Researcher: The target is a transporter from Betaproteobacteria, possibly just one domain of it: MTAPQPNNPLHGLTLEQILVRLVDRLGWAALGRRVSIRCFNHEPSIASSLKFLRRTPWARAQVEALYLDTLPQPGEVDAEARIRVPRSKIDP

The starting binder is a nanobody, numbered sequentially rather than by an antibody scheme: EVQLQASGGGLVQAGGSLRLSCAASGSTYTNIRMAWYRQSPGKERELVAKSSIIFNTVADSVKGRFTISNDAAKNTVDLQMNSLKPEDTAVYYCNARAISQYGGYYEVEVVWGQGTQVTVSS

Modelled complex:
């Protein structure tokens, strides 16, 4: 398995990966407070949230904005890694 | 390939005000978040202010004096700098994080603008 560079466009993130990372970082409660949609606050799961986000552009835009807010700022993070795409365990 | 253009710097006396502006242009993106940094000679670049989905924040050293604001219609972010001190003298840099969707995948691009000099004389 080849480990790709984080900034290679062919190895970008899926919506599912973005959501998983947000939930891992924030937890459902904090995520639901920051992005006010029912599926984050009522019996939340990755599967149900993805289903809603895929058909709901305004909600997806809020998730995208929050994801950008949670990325390390330059100078706040590992100076050797530039922030392009969070790393994956396994590349396609 | 987002491009950033910063403007509004210059020379001002202590106690004065300046307003910096940064405009984003270029490739299609579905979302963008922008921030201001500054760098004084001999020091590392530091975060001054950033926009956020919840609320904007500023560095402690400029709290109460600097305000960051967005204009979504113009794709600009402004930094209003009031009560300027000689210690605020620096090159100010706009930074952006843009996210785009490509073939079912997201890509994040981090871009820096040209610096603009702010000089505060005593």
């Amino acid at each position: 398995m080849t480990a790709p560079q984080p900034n290679n466009p062919l190895h970008g993130l899926t919506l599912e990966q973005i959501l998983v990372r947000l939930v891992d970082r924030l937890g459902w409660a904090a995520l639901g407070r920051r992005v006010s949609i029912r599926c984050f606050n009522h019996e939340p799961s990755i599967a149900s949230s993805l289903k809603f986000l895929r058909r709901t552009p305004w909600a997806r835009a809020q998730v995208e904005a929050l994801y950008l807010d949670t990325l390390p700022q330059p100078g706040e993070v590992d100076a050797e890694a530039r922030i392009r795409v969070p790393r994956s365990k396994i590349d396609p | 390939e987002v491009q950033l253009q910063a403007s509004g710097g210059g020379l001002v006396q202590a106690g004065g005000s300046l307003r910096l502006s940064c405009a984003a242009s270029g490739s299609t993106y579905t979302n963008i978040r922008m921030a201001w940094y500054r760098q004084s000679p001999g020091k590392e670049r530091e975060l001054v202010a950033k926009s956020s989905i919840i609320f904007n924040t500023v560095a402690d050293s400029v709290k109460g004096r600097f305000t960051i604001s967005n204009d979504a219609a113009k794709n600009t972010v402004d930094l209003q700098m009031n009560s300027l001190k000689p210690e605020d003298t620096a090159v100010y840099y706009c930074n952006a994080r843009a996210i785009s969707q490509y073939g079912g995948y997201y890509e994040v691009e981090v871009v820096w603008g040209q610096g603009t000099q702010v000089t505060v004389s005593s």

How does it sit?

Modeller: Every structure and outcome here is a computed prediction, untested by experiment. The nanobody's CDR1 and CDR2 lie along the target helix bearing Glu64, Ala65, Leu68 and Asp69. CDR3 reaches from that helix to the target's Gly12 to Ile18 stretch, while framework residues Tyr37 and Trp112 rest on target Pro74.

Researcher: In CDR3, Val108 packs against target Leu68 and Leu71. Does the V108A variant hold on more tightly?

Modeller: Seemingly not; its predicted grip loosens, and no reliable pose emerges. Alanine is probably too short to cover those leucines.

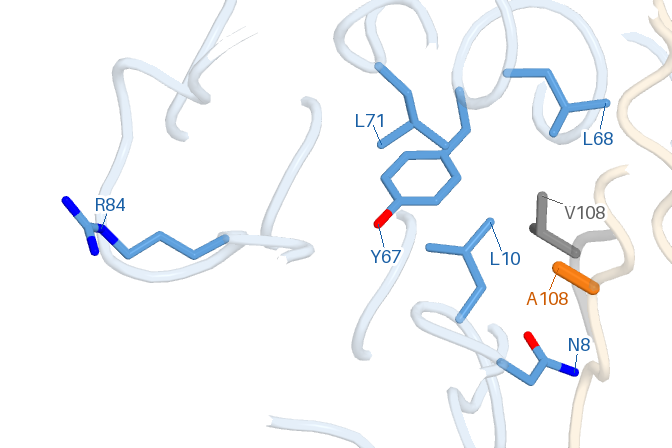
V108A near target Leu68 and Leu71, with the old side chain gray, the new one orange and target residues blue. The close-ups each come from a single predicted structure, whose polar contacts are dashed; the discussion ignores those that don't recur across predictions.

Researcher: Ile99, also in CDR3, lies against target Glu64 and Leu68. Is I99F a gain-of-affinity swap?

Modeller: No, it reduces predicted affinity and leaves the placement uncertain. A rigid aromatic ring may be too bulky beside the helix.

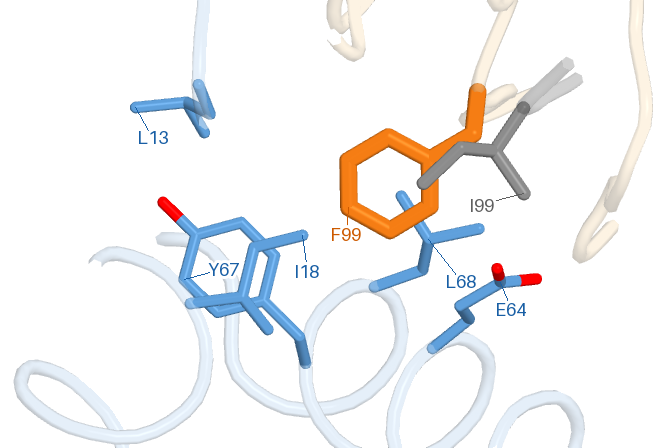
I99F with target Ile18, Glu64 and Leu68.

Researcher: CDR3's Glu107 has no steady contact with the target. How do you rate E107D?

Modeller: Most likely beneficial to predicted binding, so it becomes the best design so far. Asp107 touches target His11 and hydrogen-bonds to the Gly12 backbone. Binder Val108 gains target Tyr67, although binder Ile53 loses target Gln62. The shorter side chain seems to put the same charge where the target loop can use it.

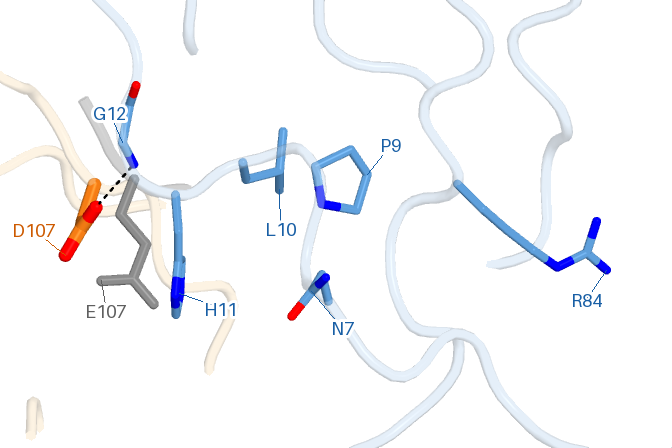
E107D with target Leu10, His11 and Gly12.

Researcher: In CDR2, Ser52 and the backbone of Ile53 hydrogen-bond to target Asp69, and Ile53 contacts target Ala65 and Leu66. Do S52H and I53Y tighten the hold?

Modeller: Seemingly not; the modelled grip loosens greatly, with no dependable pose. Two rings may crowd the helix, but neither swap can be blamed alone.

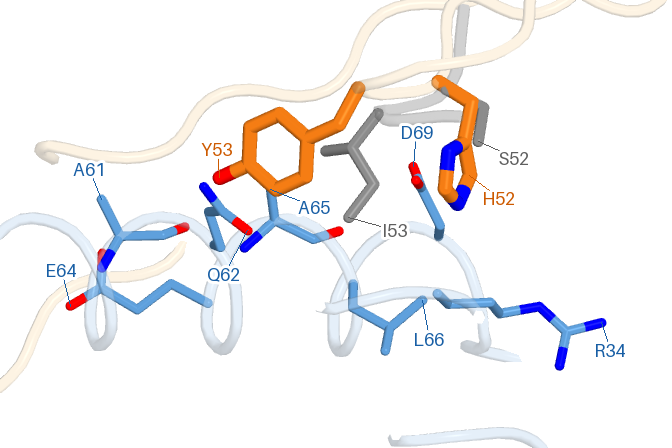
S52H and I53Y laid onto the earlier pose, near target Ala65, Leu66 and Asp69.

Researcher: CDR3's Tyr106 nestles against target Leu13, Leu15, Ile18 and Glu64, hydrogen-bonds to Glu64, and pairs backbones with Gly12 and Leu13. Does Y106F gain affinity?

Modeller: No, predicted affinity falls sharply. Phe106 keeps the packing and adds target Thr14, but the bonds to Glu64 and Gly12 go. Binder Val108 also loses target Tyr67 and its backbone bond to target Leu10. The tyrosine hydroxyl apparently helps hold this whole stretch of CDR3 in place.

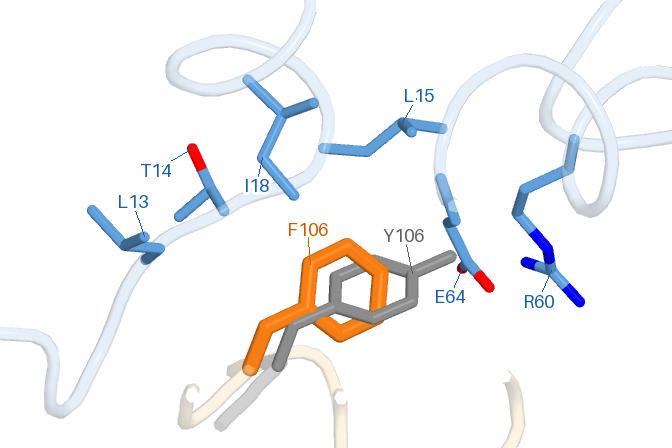
Y106F with target Leu13, Leu15, Ile18 and Glu64.

Researcher: Binder Ile32 grazes target Leu68, Ser51 grazes target Asp69, and Tyr105 lies on target Gly12 and Thr14. Rate I32D, S51N and Y105I together.

Modeller: Very harmful to predicted binding, most likely, and the nanobody finds no clear position. A charge near leucine could be costly, as could losing a flat ring over glycine; the effects cannot be separated.

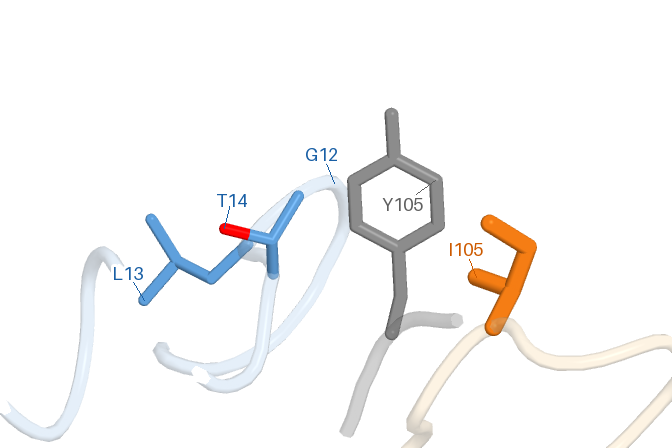
Y105I with target Gly12, Leu13 and Thr14.

Researcher: CDR1's Asn31 hydrogen-bonds to the target's Ala61 backbone and touches Glu64 and Ala65. Does N31A grip better when paired with Y105H, at the ring over target Gly12 and Thr14?

Modeller: Seemingly not; the predicted grip is far looser and the pose unresolved. The pair removes a hydrogen-bonding side chain and shrinks a ring, but which matters is unclear.

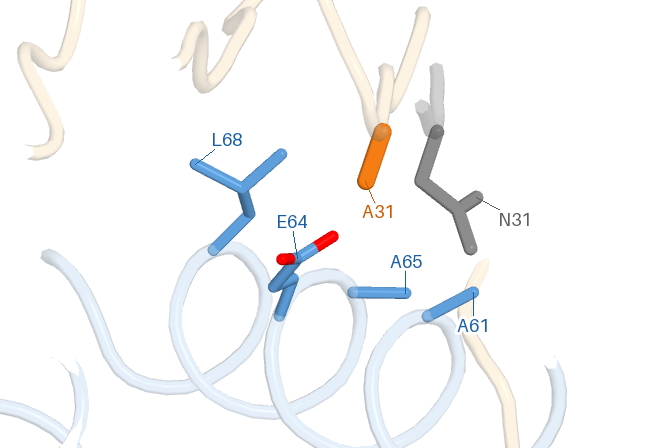
N31A with target Ala61, Glu64 and Ala65.

Researcher: Binder Tyr105 still covers target Gly12 and Thr14, and Val108 now contacts target Leu10, Tyr67 and Leu68. Do Y105N and V108L raise affinity?

Modeller: No, computed affinity drops steeply and the pose shifts. Asn105 keeps only target Gly12, and Leu108 merely brushes target Leu68. Binder Asp107 loses target His11, while Arg97 trades target Leu71 for Gln73. Together the swaps appear to unseat CDR3.

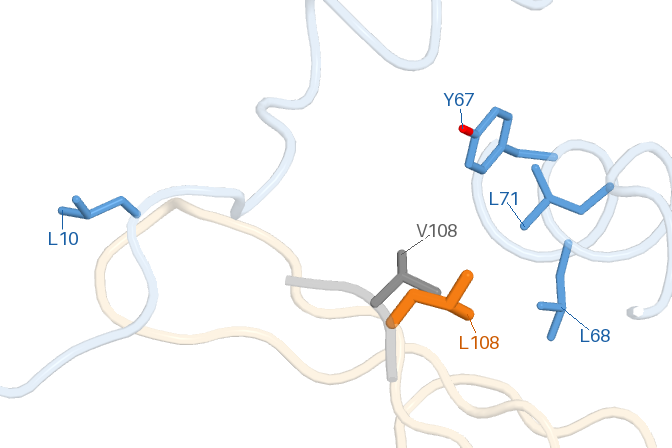
V108L with target Leu10, Tyr67, Leu68 and Leu71.

Researcher: Back to binder Tyr106, bonded to target Glu64 beside Leu15 and Ile18. How does Y106L rate?

Modeller: Most likely very harmful to modelled binding, with no trustworthy pose. Leucine offers neither ring nor hydroxyl, so being hydrophobic seems insufficient here.

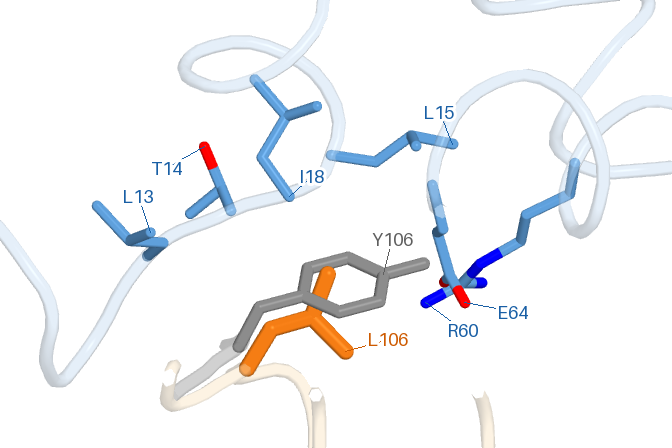
Y106L with target Leu15, Ile18 and Glu64.

Researcher: Binder Asn31 bonds to target Ala61. CDR3's Arg97 lies against target Leu68 and Leu71 and bonds to the Leu71 and Pro72 backbone. Do N31L and R97W hold on more firmly?

Modeller: Seemingly not; the expected grip weakens greatly and the placement is unsure. Tryptophan probably cannot reproduce arginine's bonds to backbone carbonyls, though N31L may contribute too.

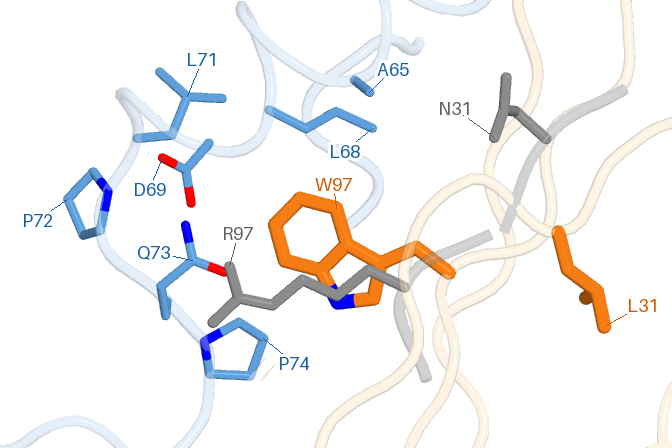
R97W and N31L with target Ala65, Leu68, Leu71 and Pro72.

Researcher: Binder Asn31 sits by target Ala61, Tyr102 has no lasting contact, and Asp107 meets target His11 and Gly12. Is the set N31Y, Y102H and D107Q an affinity gain?

Modeller: No, predicted affinity is much lower, without a convincing pose. Glutamine restores glutamate's length at 107, which may undo the earlier gain, and tyrosine may crowd position 31. Neither effect is isolated.

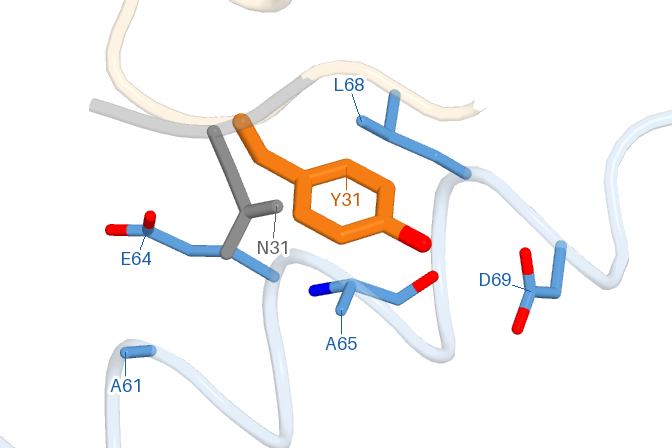
N31Y laid onto the earlier pose, near target Ala61, Glu64 and Ala65.

Researcher: Binder Thr30 hydrogen-bonds to target Glu64, Lys50 skims target Asp69 and Gln73, and Val108 meets target Leu10, Tyr67 and Leu68. Rate T30S, K50T and V108S.

Modeller: Most likely very harmful to computed binding; no firm pose results. A small polar serine seems ill suited to the hydrophobic patch around 108, echoing the alanine result, but the other swaps could share the blame.

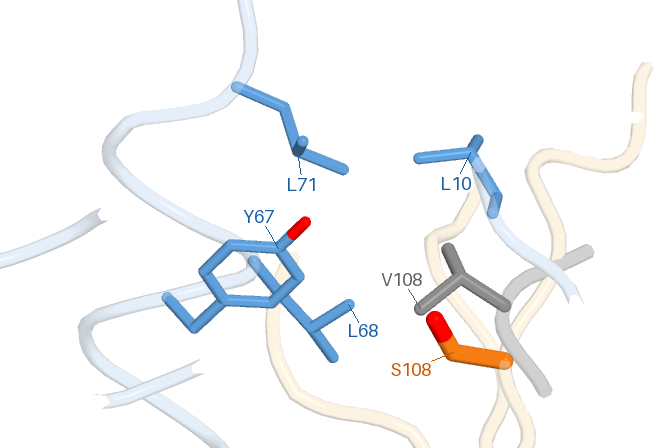
V108S laid onto the earlier pose, near target Leu10, Tyr67 and Leu68.

Researcher: Binder Tyr106 spans target Leu13 to Glu64, and Val110 only just reaches target Leu10. Do Y106H and V110P strengthen the hold?

Modeller: Seemingly not; the predicted grip slackens badly and the pose is doubtful. Histidine may lack tyrosine's reach, and proline could distort the CDR3 backbone.

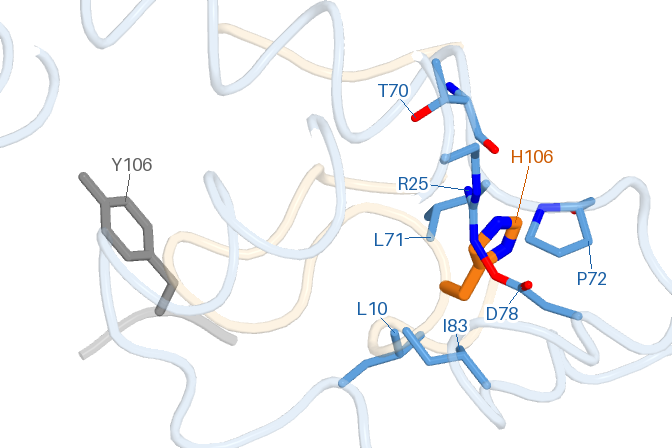
Y106H laid onto the earlier pose, with target Leu10, Leu71 and Pro72.

Researcher: Binder Thr30 bonds to target Glu64, while CDR3's Gln101 makes no steady contact. Do T30S and Q101R add affinity?

Modeller: Yes, predicted affinity improves, and both stay in the best design so far. Ser30 keeps the bond to target Glu64, which Arg101 touches only lightly. Opposite charges may help, but the contacts hardly explain the gain or say which swap supplies it.

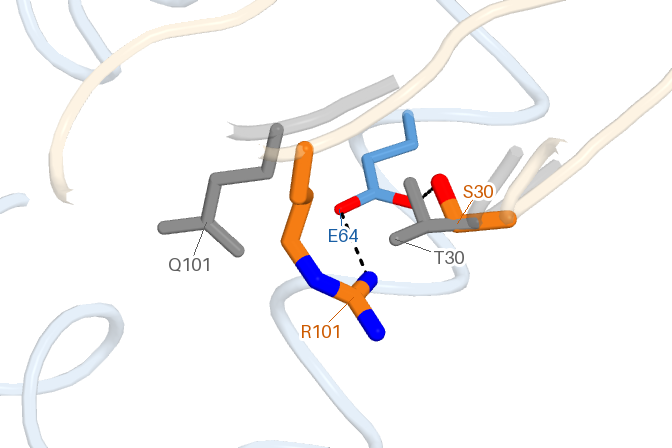
T30S and Q101R with target Glu64.

Researcher: CDR1's Arg33 rests on target Leu68 and forms a salt bridge with Asp69. How do you rate R33D?

Modeller: Harmful to predicted binding, most likely. Asp33 scarcely reaches either residue. Binder Lys50 picks up a salt bridge to target Asp69, but Ser52 and Ile53 lose their bonds to it. Facing one acid with another probably disturbs that network.

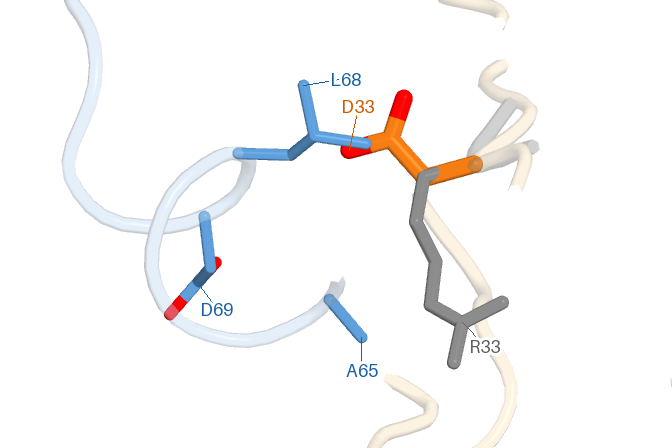
R33D with target Ala65, Leu68 and Asp69.

Researcher: Binder Ile53 contacts target Ala65, Leu66 and Asp69, Ile54 contacts target Arg34, and Ile99 contacts target Glu64 and Leu68. Do I53F, I54L and I99D grip more tightly?

Modeller: Seemingly not; the modelled grip is much weaker, with no settled pose. Asp99 would bring negative charge toward target Glu64, and a ring at 53 may crowd the helix, though neither is tested alone.

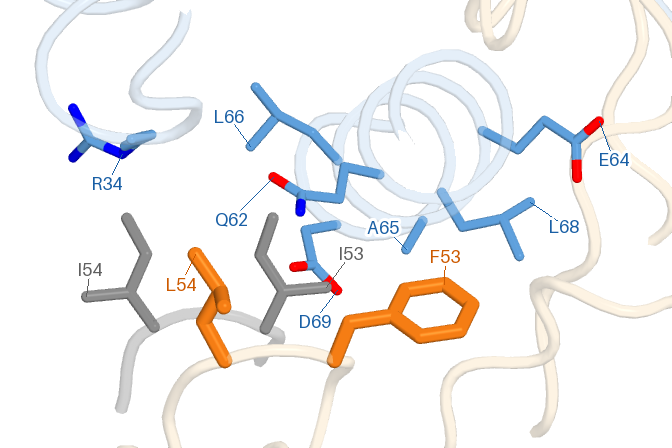
I53F and I54L laid onto the earlier pose, near target Arg34, Ala65 and Leu66.

Researcher: Binder Arg33 and Ser52 both bond to target Asp69. Does affinity rise with R33F and S52M?

Modeller: No, expected affinity falls a long way and the position is ill defined. Two hydrophobic replacements plausibly leave the target's carboxylate short of partners.

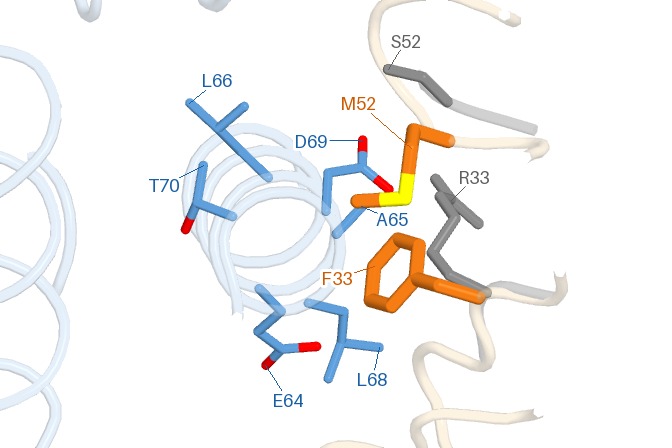
R33F and S52M laid onto the earlier pose, near target Leu68 and Asp69.

Researcher: Binder Asn31 bonds to target Ala61, Ile53 contacts target Ala65, Leu66 and Asp69, and Ile99 meets target Glu64 and Leu68. Rate N31A, I53T and I99L.

Modeller: Most likely beneficial to predicted binding, and all three are kept. The pose shifts: Ala31 touches target Glu64, Thr53 only brushes target Ala65, and Leu99 adds target Ile18. Binder Ile54 moves onto target Ala65, and Lys50 forms a salt bridge with target Asp69, while Ser52 loses its bond there and Val108 leaves target Tyr67. Smaller side chains may let the nanobody reseat, but no single swap earns the credit. Asn31's hydrogen bond is evidently dispensable in this combination.

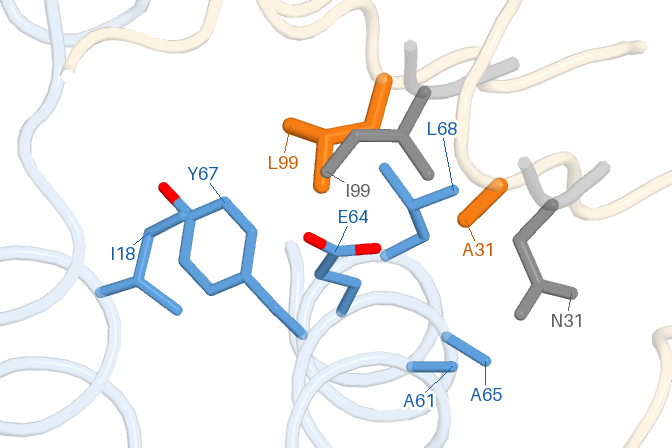
I99L and N31A with target Ile18, Ala61, Glu64 and Leu68.

Researcher: Which design is best overall?

Modeller: That last variant, carrying T30S, N31A, I53T, I99L, Q101R and E107D. It has a confidently modelled interface and is predicted to bind far better than the start: EVQLQASGGGLVQAGGSLRLSCAASGSTYSAIRMAWYRQSPGKERELVAKSSTIFNTVADSVKGRFTISNDAAKNTVDLQMNSLKPEDTAVYYCNARALSRYGGYYDVEVVWGQGTQVTVSS

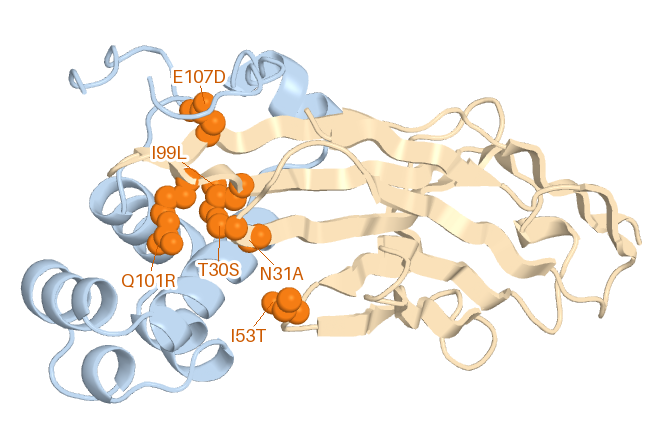
The final complex, with the target pale blue, the binder pale orange and the side chains that differ from the start as orange spheres.

Researcher: What does this target want from a binder?

Modeller: The predictions favor polar partners for its two helix acids. Target Glu64 takes hydrogen bonds from binder Tyr106 and Ser30, plus a salt bridge from Arg101 in the final model, although that arginine also sits near the like-charged target Arg60. Target Asp69 pairs with binder Arg33 and Lys50.

They also favor medium-sized aliphatic side chains around target Leu68, namely binder Leu99 and Val108, and a short acid at 107 for the target's Gly12 backbone. Binder Tyr105 over target Gly12 and Arg97 at the target's Pro72 backbone look worth keeping, though both are changed only alongside other swaps.

The clearest things to avoid are removing Tyr106's hydroxyl, reversing the charge at 33, shrinking 108 and putting phenylalanine at 99. Bulky residues at 52 and 53 also fare poorly in the predictions, on the weaker evidence of combined swaps.